# Side-chain swaps in an antibody Fv modelled against a DUF4279 protein

The target is a DUF4279 domain-containing protein from Paenibacillus.

Target sequence: MSITGNCSLNISSTNLDFDLLGKLNLTPTSVVGKGDFLTSKRKALYDVWIFEIQITNTFPLNNALESIAGHLSNVRHELSSLKSRYDVSLNCYLRSDYAQMGIDIAPEILKSIAELELGLQIHILSFGGVDS

Starting Fv, numbered sequentially along each chain: VH: DVQLQESGPSLVKPSQTLSLTCSVTGDSITNGEWSWIRKFPGNRLEYMGYVMNDGQTFYNPSLKSRISITRDTSKNQYYLDLNSVTTEDTATYYCANNQFQYWGQGTLVTVSA VL: DIVLTQSPATLSVTPGNSVSLSCRASQSVVKLLHWYQQKSHESPRLLIKYAKTLESGIPSRFSGSGSGTDFTLSINSVETEDFGMYFCQQSKKPNWTFGGGTKLEIK

Predicted structure:
Amino acid sequence: MSITGNCSLNISSTNLDFDLLGKLNLTPTSVVGKGDFLTSKRKALYDVWIFEIQITNTFPLNNALESIAGHLSNVRHELSSLKSRYDVSLNCYLRSDYAQMGIDIAPEILKSIAELELGLQIHILSFGGVDS
Amino acid sequence: DVQLQESGPSLVKPSQTLSLTCSVTGDSITNGEWSWIRKFPGNRLEYMGYVMNDGQTFYNPSLKSRISITRDTSKNQYYLDLNSVTTEDTATYYCANNQFQYWGQGTLVTVSA
Amino acid sequence: DIVLTQSPATLSVTPGNSVSLSCRASQSVVKLLHWYQQKSHESPRLLIKYAKTLESGIPSRFSGSGSGTDFTLSINSVETEDFGMYFCQQSKKPNWTFGGGTKLEIK
């Protein structure tokens, strides 16, 4: 079974304070500034800060979630402050070539995410195009 | 009070593997990302890559086939291995934390026959 | 890769005068532009983070400005300990990149 994709911590606002975000001790994978061109014709409406971990056959969903949650547990105060100001979410984008997929999230990871008071959004794209 | 210190050989022969250690005190290497940077003769700085809290890595694409960054959390150390070196890899190598606030002292590695 | 072009390459100044160093990015780095000082045989020292935020312990004669693609490091009333190399660095897009540097030297 080949499930790929990413998990990310997303933080957005009309005006992000990047020095405060730096206190998370995470280097963002992507930053978009309000007014930046998203396409030749579209400008970003928000500042967006994203820290993203790729999901591969050798680094599955549980490992990615454990990594993000483990780090955030070390900066819980800073995270709580950001959540009071900004739109903060934990997102997983999962892709499979198969029509059906099962995902498993270990109990200790679920507990860690809950203790961080973060919602977990899961976005699934299942193609169903791979036959035996 | 975070301190980083590079260690390893100062001379490496072409085609060998350059191996360096960064020893970290004052913070755990499981917090954030930990980087390697090098400075070539002529003052050009090049970011090489990082290792993060779970062992995941990012590598400069120009080095991707030759670079490995690993860690030992029990020793609070992380490592650089650069394979198949040439004289063009002669540089001062630095370790640094994820916001480049703290840098090691740097170690000059010369690649020559 | 985002290319950072620093100018001038060398800047000669008499202590007490003020200077400005330029860094231009090939594409927007928003405010994720940082400035470092490096003196001979030393490691780089972070001066300014996020375009304008002074790092703790850095003298207030240093300041930064700009956003997007054009950034400036200013040193008001240069002191003798300020001579050395200055680099900008972007952290918006991996691979993170450095500028070629500006050498600040005594006139």
């Amino acid at each position: 079974m080949s499930i790929t994709g990413n998990c990310s911590l997303n933080i957005s606002s009309t005006n992000l304070d990047f020095d405060l975000l730096g206190k998370l001790n995470l280097t963002p994978t992507s930053v978009v500034g309000k007014g930046d061109f998203l396409t030749s014709k579209r400008k970003a409406l928000y500042d967006v800060w994203i820290f993203e971990i790729q999901i591969t056959n050798t680094f599955p969903l549980n490992n990615a979630l454990e990594s993000i949650a483990g780090h955030l547990s070390n900066v819980r105060h800073e995270l709580s402050s950001l959540k009071s100001r900004y739109d903060v979410s934990l997102n997983c984008y999962l892709r499979s070539d198969y029509a059906q997929m099962g995902i498993d999230i270990a109990p200790e990871i679920l507990k860690s995410i809950a203790e961080l008071e973060l919602g977990l959004q899961i976005h699934i794209l299942s193609f169903g195009g791979v036959d035996s | 009070d975070v301190q980083l210190q590079e260690s390893g050989p100062s001379l490496v022969k072409p085609s060998q593997t350059l191996s360096l250690t960064c020893s970290v005190t004052g913070d755990s290497i499981t917090n954030g990302e930990w980087s390697w940077i090098r400075k070539f003769p002529g003052n050009r700085l090049e970011y090489m890559g990082y290792v993060m809290n779970d062992g995941q890595t990012f590598y400069n694409p120009s080095l991707k086939s030759r670079i490995s960054i690993t860690r030992d959390t029990s020793k609070n150390q992380y490592y650089l291995d650069l394979n198949s070196v040439t004289t063009e890899d002669t540089a001062t190598y630095y370790c640094a934390n994820n916001q480049f606030q703290y840098w090691g002292q740097g170690t000059l590695v010369t690649v020559s026959a | 890769d985002i290319v950072l072009t620093q100018s001038p390459a060398t800047l000669s100044v008499t202590p007490g005068n003020s200077v400005s160093l330029s860094c231009r990015a090939s594409q927007s780095v928003v405010k994720l532009l940082h400035w470092y000082q490096q003196k001979s045989h030393e490691s780089p020292r972070l001066l300014i983070k996020y375009a304008k935020t002074l790092e703790s312990g850095i003298p207030s004669r240093f300041s930064g400005s700009g956003s997007g693609t054009d950034f400036t490091l200013s040193i008001n009333s240069v002191e003798t300990e300020d001579f050395g190399m200055y680099f900008c660095q972007q952290s918006k897009k991996p691979n993170w990149t450095f500028g070629g540097g500006t050498k600040l030297e005594i006139k």

All structures and outcomes here are computed predictions, not laboratory measurements.

## VH Gln56Leu + VL Pro94Gln

In the starting design, VH Gln56 in CDR-H2 rests against target Phe59, while VL Pro94 in CDR-L3 grazes target Thr29. If VH Gln56Leu + VL Pro94Gln is applied, binding is predicted to go up.

The leucine reaches both Ile53 and Phe59 of the target, while the new glutamine finds no lasting partner. Elsewhere, VL Thr53 gains a hydrogen bond to target Asp19, and VL Lys92 a salt bridge to target Asp36. Better coverage of a hydrophobic patch is a plausible cause, though neither swap is tested alone. This mutant becomes the current lead.

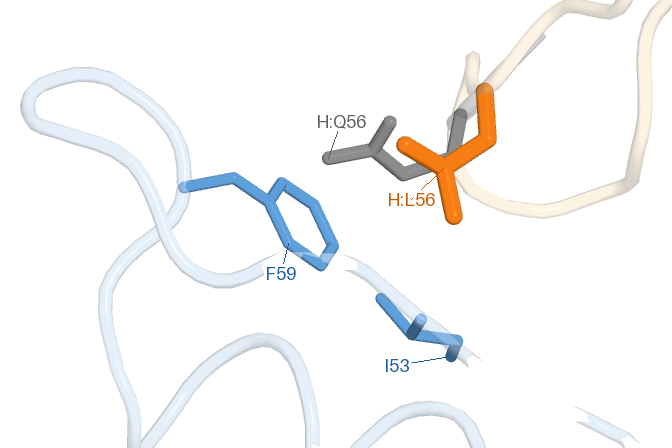
VH Gln56Leu, with the old side chain in gray, the new one in orange, and target Ile53 and Phe59 in blue. In every panel, a dashed line is a polar contact in that particular model; the discussion ignores those that don't recur across predictions.

## VH Met52Arg + VL Lys92Leu

Consider VH Met52Arg + VL Lys92Leu. The CDR-H2 methionine lies against target Phe51, and the CDR-L3 lysine touches target Val31 while pairing with Asp36. Relative to the current lead, predicted affinity is lowered.

Both replacements keep their hydrophobic neighbours, but the salt bridge disappears, and target Asp19 trades VL Thr53 for VL Lys49. Arginine's charge may be costly to bury beside Phe51, although the two effects cannot be separated.

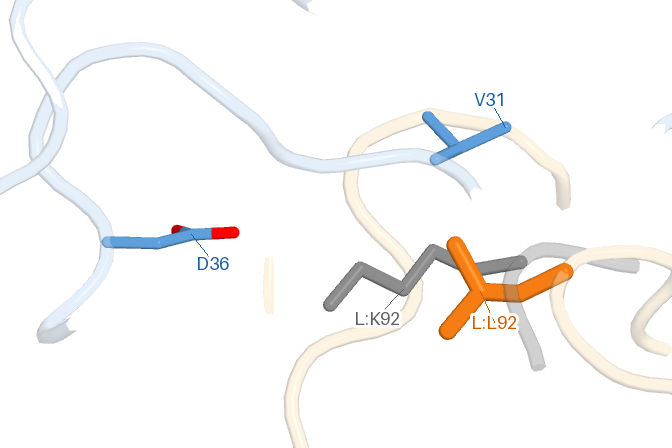
VL Lys92Leu beside target Val31 and Asp36.

## VL Val30Met + VL Leu32Gly

VL Val30 and Leu32, in CDR-L1, both contact target Phe18, and the leucine also meets target Val31. Engineered into the current lead, VL Val30Met + VL Leu32Gly greatly loosens modelled binding.

The complex cannot be placed reliably, so the new contacts are unknown. Glycine presumably removes hydrophobic packing and makes the loop more flexible, and the longer methionine may add to the damage.

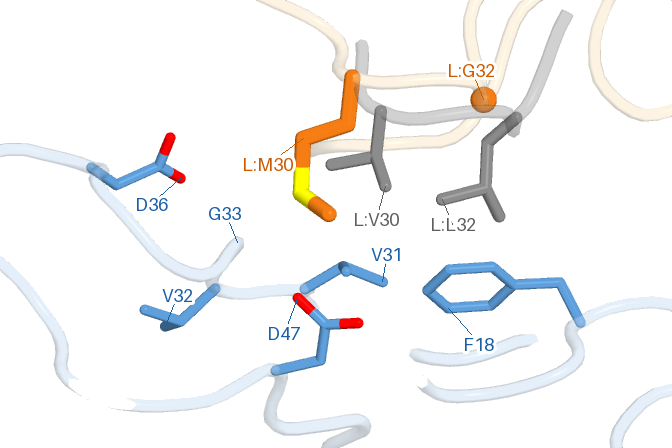
VL Val30Met + VL Leu32Gly among target residues including Phe18, Val31 and Gly33.

## VH Gln99Lys

VH Gln99, in CDR-H3, forms hydrogen bonds with the target's Gly22 backbone and Asn25. In short, VH Gln99Lys is expected to bind worse.

Lysine keeps the bond to Gly22 but not the one to Asn25. A neutral amide, able both to donate and to accept hydrogen bonds, may suit this site better than a charge, particularly with target Lys23 nearby.

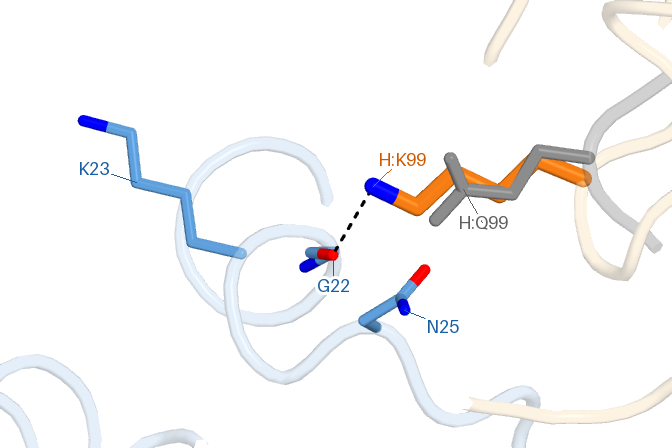
VH Gln99Lys with target Gly22, Lys23 and Asn25.

## VH Met52Leu + VH Gln99Glu

These swaps replace the methionine beside target Phe51 and the glutamine bonded to target Gly22 and Asn25. By prediction, VH Met52Leu + VH Gln99Glu probably leaves the Fv binding less tightly.

Leucine retains Phe51 and adds target Leu26, whereas glutamate loses both hydrogen bonds and only skims target Gly22 and Thr27. VH Asp54 also ends up near the like charge of target Glu66. Glutamate cannot donate a hydrogen bond to a backbone carbonyl, which could explain the decline, but the leucine may share responsibility.

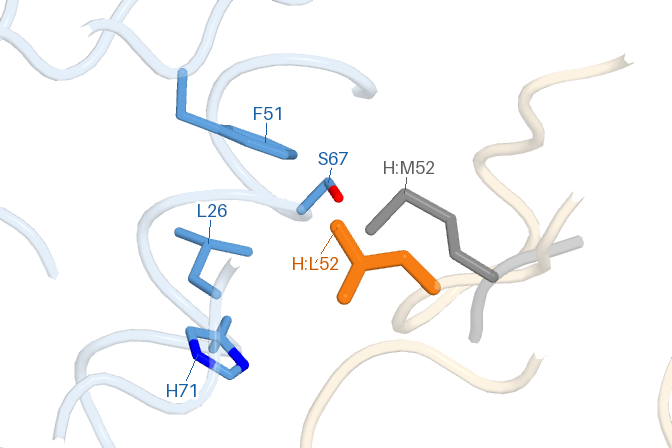
VH Met52Leu amid target Leu26, Phe51, Ser67 and His71.

## VH Asp54Leu + VL Leu32His

VH Asp54, in CDR-H2, hydrogen-bonds to target Ser67, and VL Leu32 sits against target Phe18 and Val31. If VH Asp54Leu + VL Leu32His is applied, computed binding stays about flat.

The new leucine gives up the hydrogen bond but lies along target Phe59, Asn63, Glu66 and Ser67. VH Asn53 now bonds to that serine, and VH Asn31 to target Asn74. Histidine keeps both contacts at VL position 32, perhaps because its ring supplies enough bulk. The swaps may each be neutral or may cancel, and neither is carried forward.

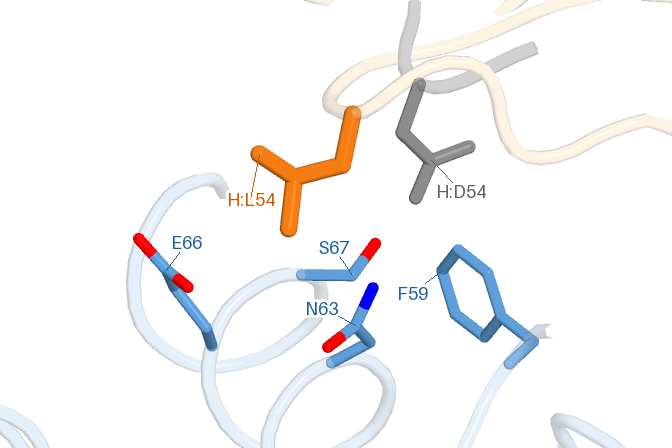
VH Asp54Leu alongside target Phe59, Asn63, Glu66 and Ser67.

## VL Leu32Ser

Consider VL Leu32Ser, which changes only the leucine touching target Phe18 and Val31. Relative to the current lead, predicted affinity is sharply lowered.

No dependable arrangement of the complex emerges. A small, polar serine probably cannot cover these hydrophobic side chains, a reading consistent with the earlier glycine-containing mutant.

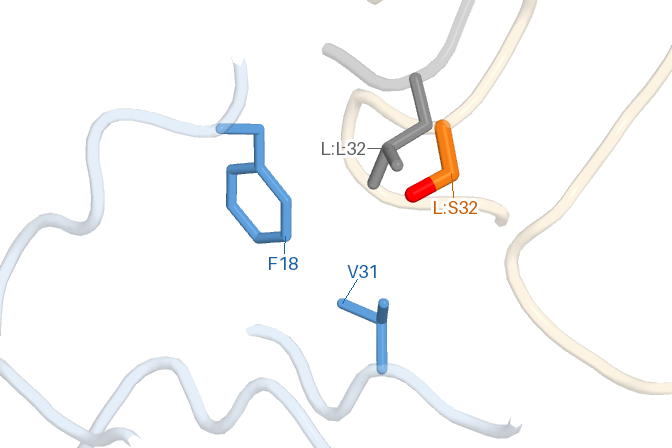
VL Leu32Ser facing target Phe18 and Val31.

## VL Val30Ala

VL Val30 leans on the ring of target Phe18. Built into the current lead, VL Val30Ala loosens predicted binding.

Alanine loses Phe18 and merely brushes target Gly33, while target Asp19 again exchanges VL Thr53 for VL Lys49. A lone methyl group seems too short to reach the aromatic ring.

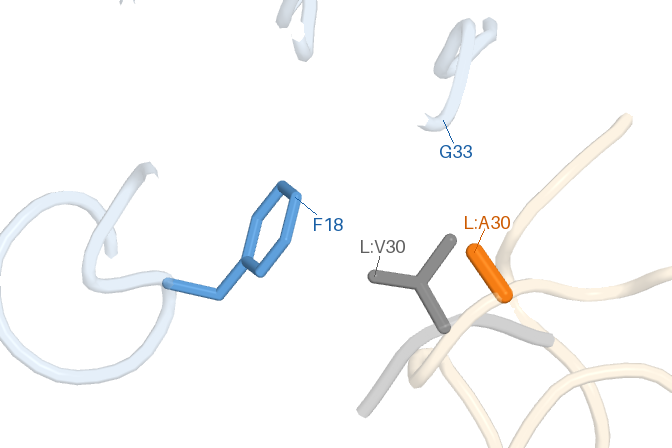
VL Val30Ala near target Phe18 and Gly33.

## VL Leu32Val

This swap puts another aliphatic residue in place of the leucine that spans target Phe18 and Val31. The prediction for VL Leu32Val, briefly, is weaker binding.

Valine still touches both partners, and the penalty is milder than with serine. Hydrophobic character apparently preserves the arrangement, but the shorter, beta-branched side chain may fill the space less well. VH Asp54 also approaches target Glu66, a possible source of repulsion.

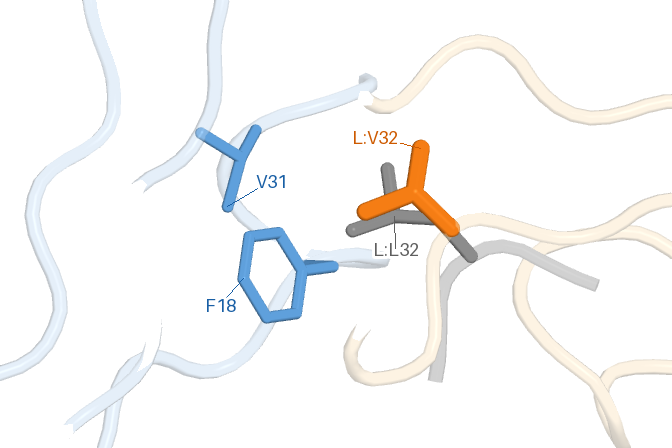
VL Leu32Val with target Phe18 and Val31.

## VH Glu33Lys

VH Glu33, in CDR-H1, hydrogen-bonds to Thr27 in a target loop. VH Glu33Lys probably leaves the modelled Fv binding far less tightly.

The prediction yields no trustworthy complex to inspect. Lysine reverses the charge and substitutes a hydrogen-bond donor for an acceptor, so it plausibly breaks an important anchor on this loop.

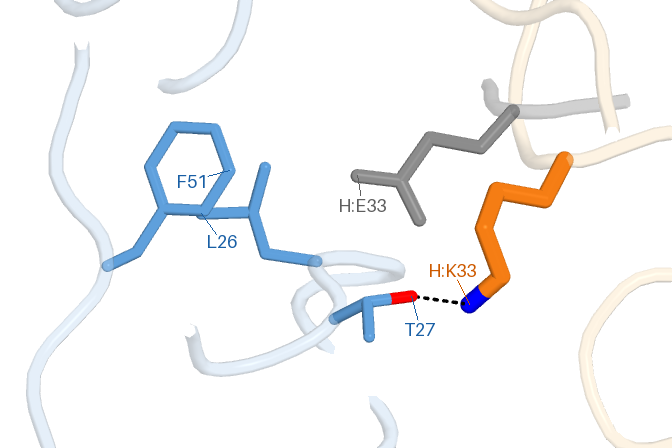
VH Glu33Lys next to target Leu26, Thr27 and Phe51.

## VL Lys93Gln

VL Lys93, in CDR-L3, has no persistent contact with the target. If VL Lys93Gln is applied, binding is expected to rise.

The glutamine touches target Thr29 and Ser30 only lightly, but its neighbour VL Gln94 now settles against Thr29. The benefit may be indirect, with removal of an unpaired charge letting the loop lie closer to the target strand. The swap joins the current lead.

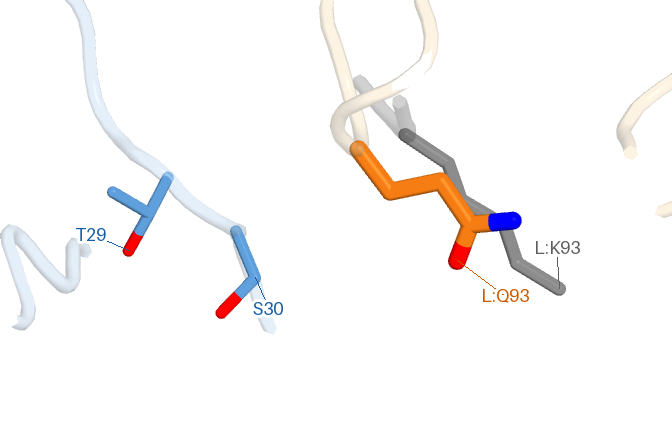
VL Lys93Gln beside target Thr29 and Ser30.

## VL Gln94Ser

Consider VL Gln94Ser. In the current lead, this glutamine rests on target Thr29, and their backbones share a hydrogen bond. With the swap, computed affinity is lowered.

Serine keeps only a glancing contact with Thr29, and the backbone bond is gone. A longer side chain may help hold the main chain where that bond can form.

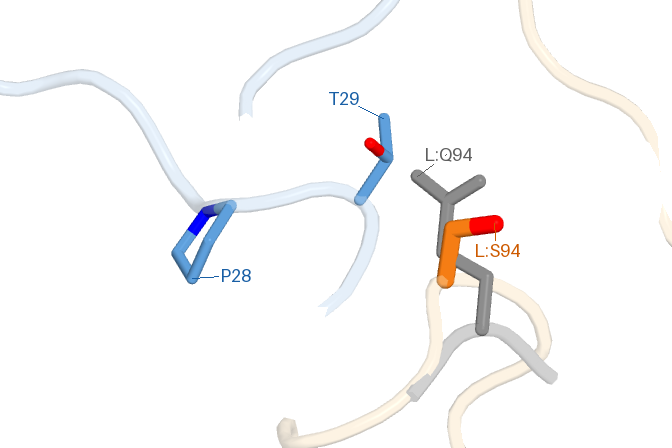
VL Gln94Ser near target Pro28 and Thr29.

## VH Gln99Lys in the VL Gln93 background

In the current lead, VH Gln99 makes just faint contact with target Gly22 and Thr27. Engineered into this background, VH Gln99Lys again loosens predicted binding.

Lysine actually forms a hydrogen bond to the Gly22 backbone, so the contacts do not explain the loss. Its recurrence suggests that the charge itself is poorly accommodated.

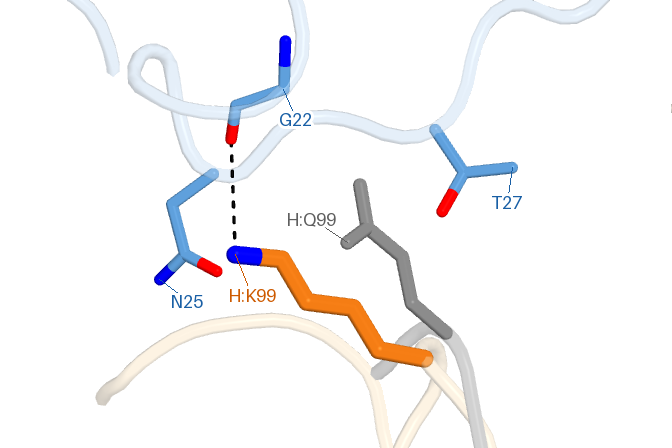
VH Gln99Lys with target Gly22, Asn25 and Thr27.

## VL Gln94Met

Here a nonpolar residue of similar length replaces the glutamine that contacts target Thr29 and bonds to its backbone. In brief, VL Gln94Met is predicted to bind worse.

Methionine preserves both interactions, although VH Asn98 loses a hydrogen bond to target Asn25. The local contacts offer no explanation, but length alone appears insufficient, and glutamine's polar tip may matter too.

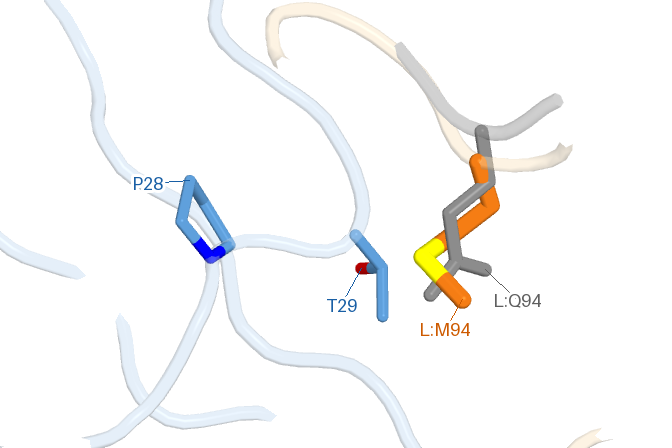
VL Gln94Met alongside target Pro28 and Thr29.

## VL Lys92Thr

VL Lys92 lies against target Val31, shares a backbone hydrogen bond with it, and forms a salt bridge with target Asp36. As modelled, VL Lys92Thr probably leaves the Fv binding more tightly.

Threonine keeps both Val31 interactions and gives up the salt bridge, while VL Ser28 gains a hydrogen bond to Asp36. VL Val30 now reaches target Val31 and VL Leu32 reaches target Pro28, although VH Asn98 loses its bond to target Asn25. A compact residue that favors extended backbones may let CDR-L1 draw closer. This mutant becomes the current lead.

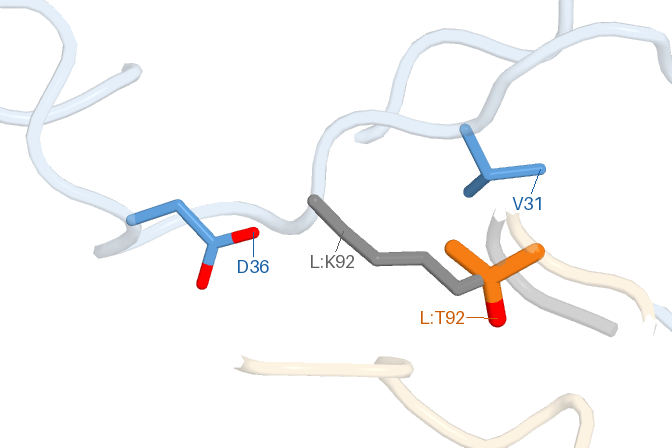
VL Lys92Thr facing target Val31 and Asp36.

## VH Gly32Asn

VH Gly32, in CDR-H1, lies just within reach of target Asn25 and His71. If VH Gly32Asn is applied, predicted binding falls steeply.

Asparagine finds no stable partner. VH Glu33 loses its packing against target Thr27, VL Leu32 parts from target Pro28, and VL Gln94 loses its backbone bond to target Thr29. Losses across both chains suggest that glycine permits a close approach or loop shape on which the wider interface depends.

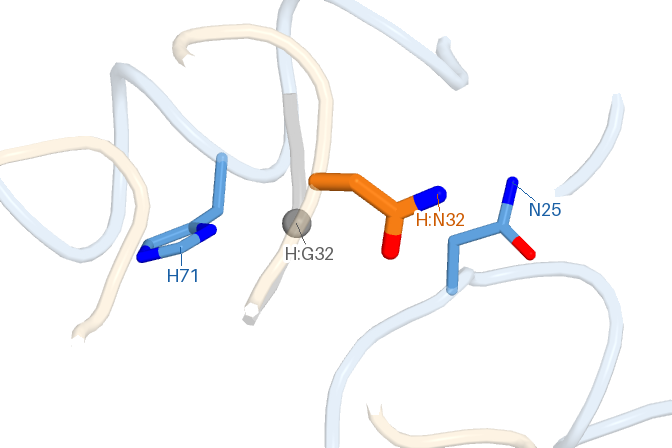
VH Gly32Asn near target Asn25 and His71.

## VH Gln56Leu + VL Lys92Thr + VL Lys93Gln + VL Pro94Gln

The best design overall carries these four swaps. Its interface is modelled with confidence, and it is predicted to bind far better than the starting Fv.

Final sequence: VH: DVQLQESGPSLVKPSQTLSLTCSVTGDSITNGEWSWIRKFPGNRLEYMGYVMNDGLTFYNPSLKSRISITRDTSKNQYYLDLNSVTTEDTATYYCANNQFQYWGQGTLVTVSA VL: DIVLTQSPATLSVTPGNSVSLSCRASQSVVKLLHWYQQKSHESPRLLIKYAKTLESGIPSRFSGSGSGTDFTLSINSVETEDFGMYFCQQSTQQNWTFGGGTKLEIK

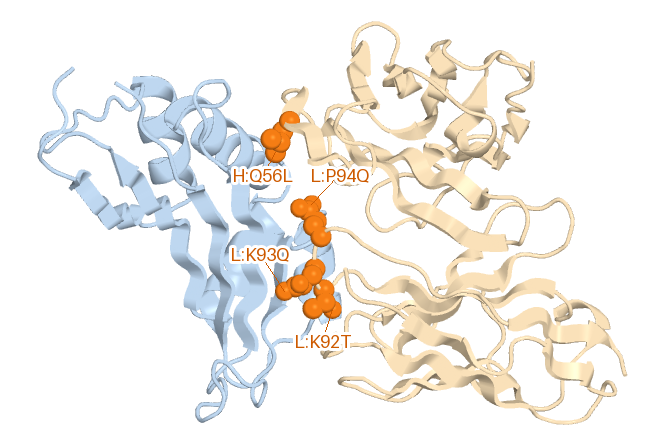
The whole final complex, with the target pale blue, the binder pale orange and the side chains that differ from the start as orange spheres.

## What the target wants from a binder

The predictions favor hydrophobic cover over two target patches. Phe18 and Val31 are best served by VL Val30 and Leu32, with VL Tyr50 alongside. Shrinking either aliphatic residue is costly, although histidine at VL position 32 is tolerated in a double mutant. Target Phe51, Ile53 and Phe59 are met by VH Met52 and Leu56, a preference that rests only on paired swaps.

Between these patches, the predictions favor hydrogen bonding and a close backbone fit. VH Glu33 supplies an acceptor for target Thr27, with glycine preferred beside it at VH position 32. Neutral, polar VL Thr92, Gln93 and Gln94 follow the target strand, the outer two bonding to the backbones of Val31 and Thr29. Further hydrogen bonds link VH Gln99, Asp54 and Asn31 to target Gly22, Ser67 and Asn74, and VL Ser28 and Thr53 to target Asp36 and Asp19, respectively.

The predictions argue most strongly against a very small residue at VL position 32, lysine at VH position 33 and asparagine at VH position 32. They also disfavor lysine at VH position 99 and serine or methionine at VL position 94. The salt bridge to target Asp36, by contrast, appears dispensable when closer packing takes its place.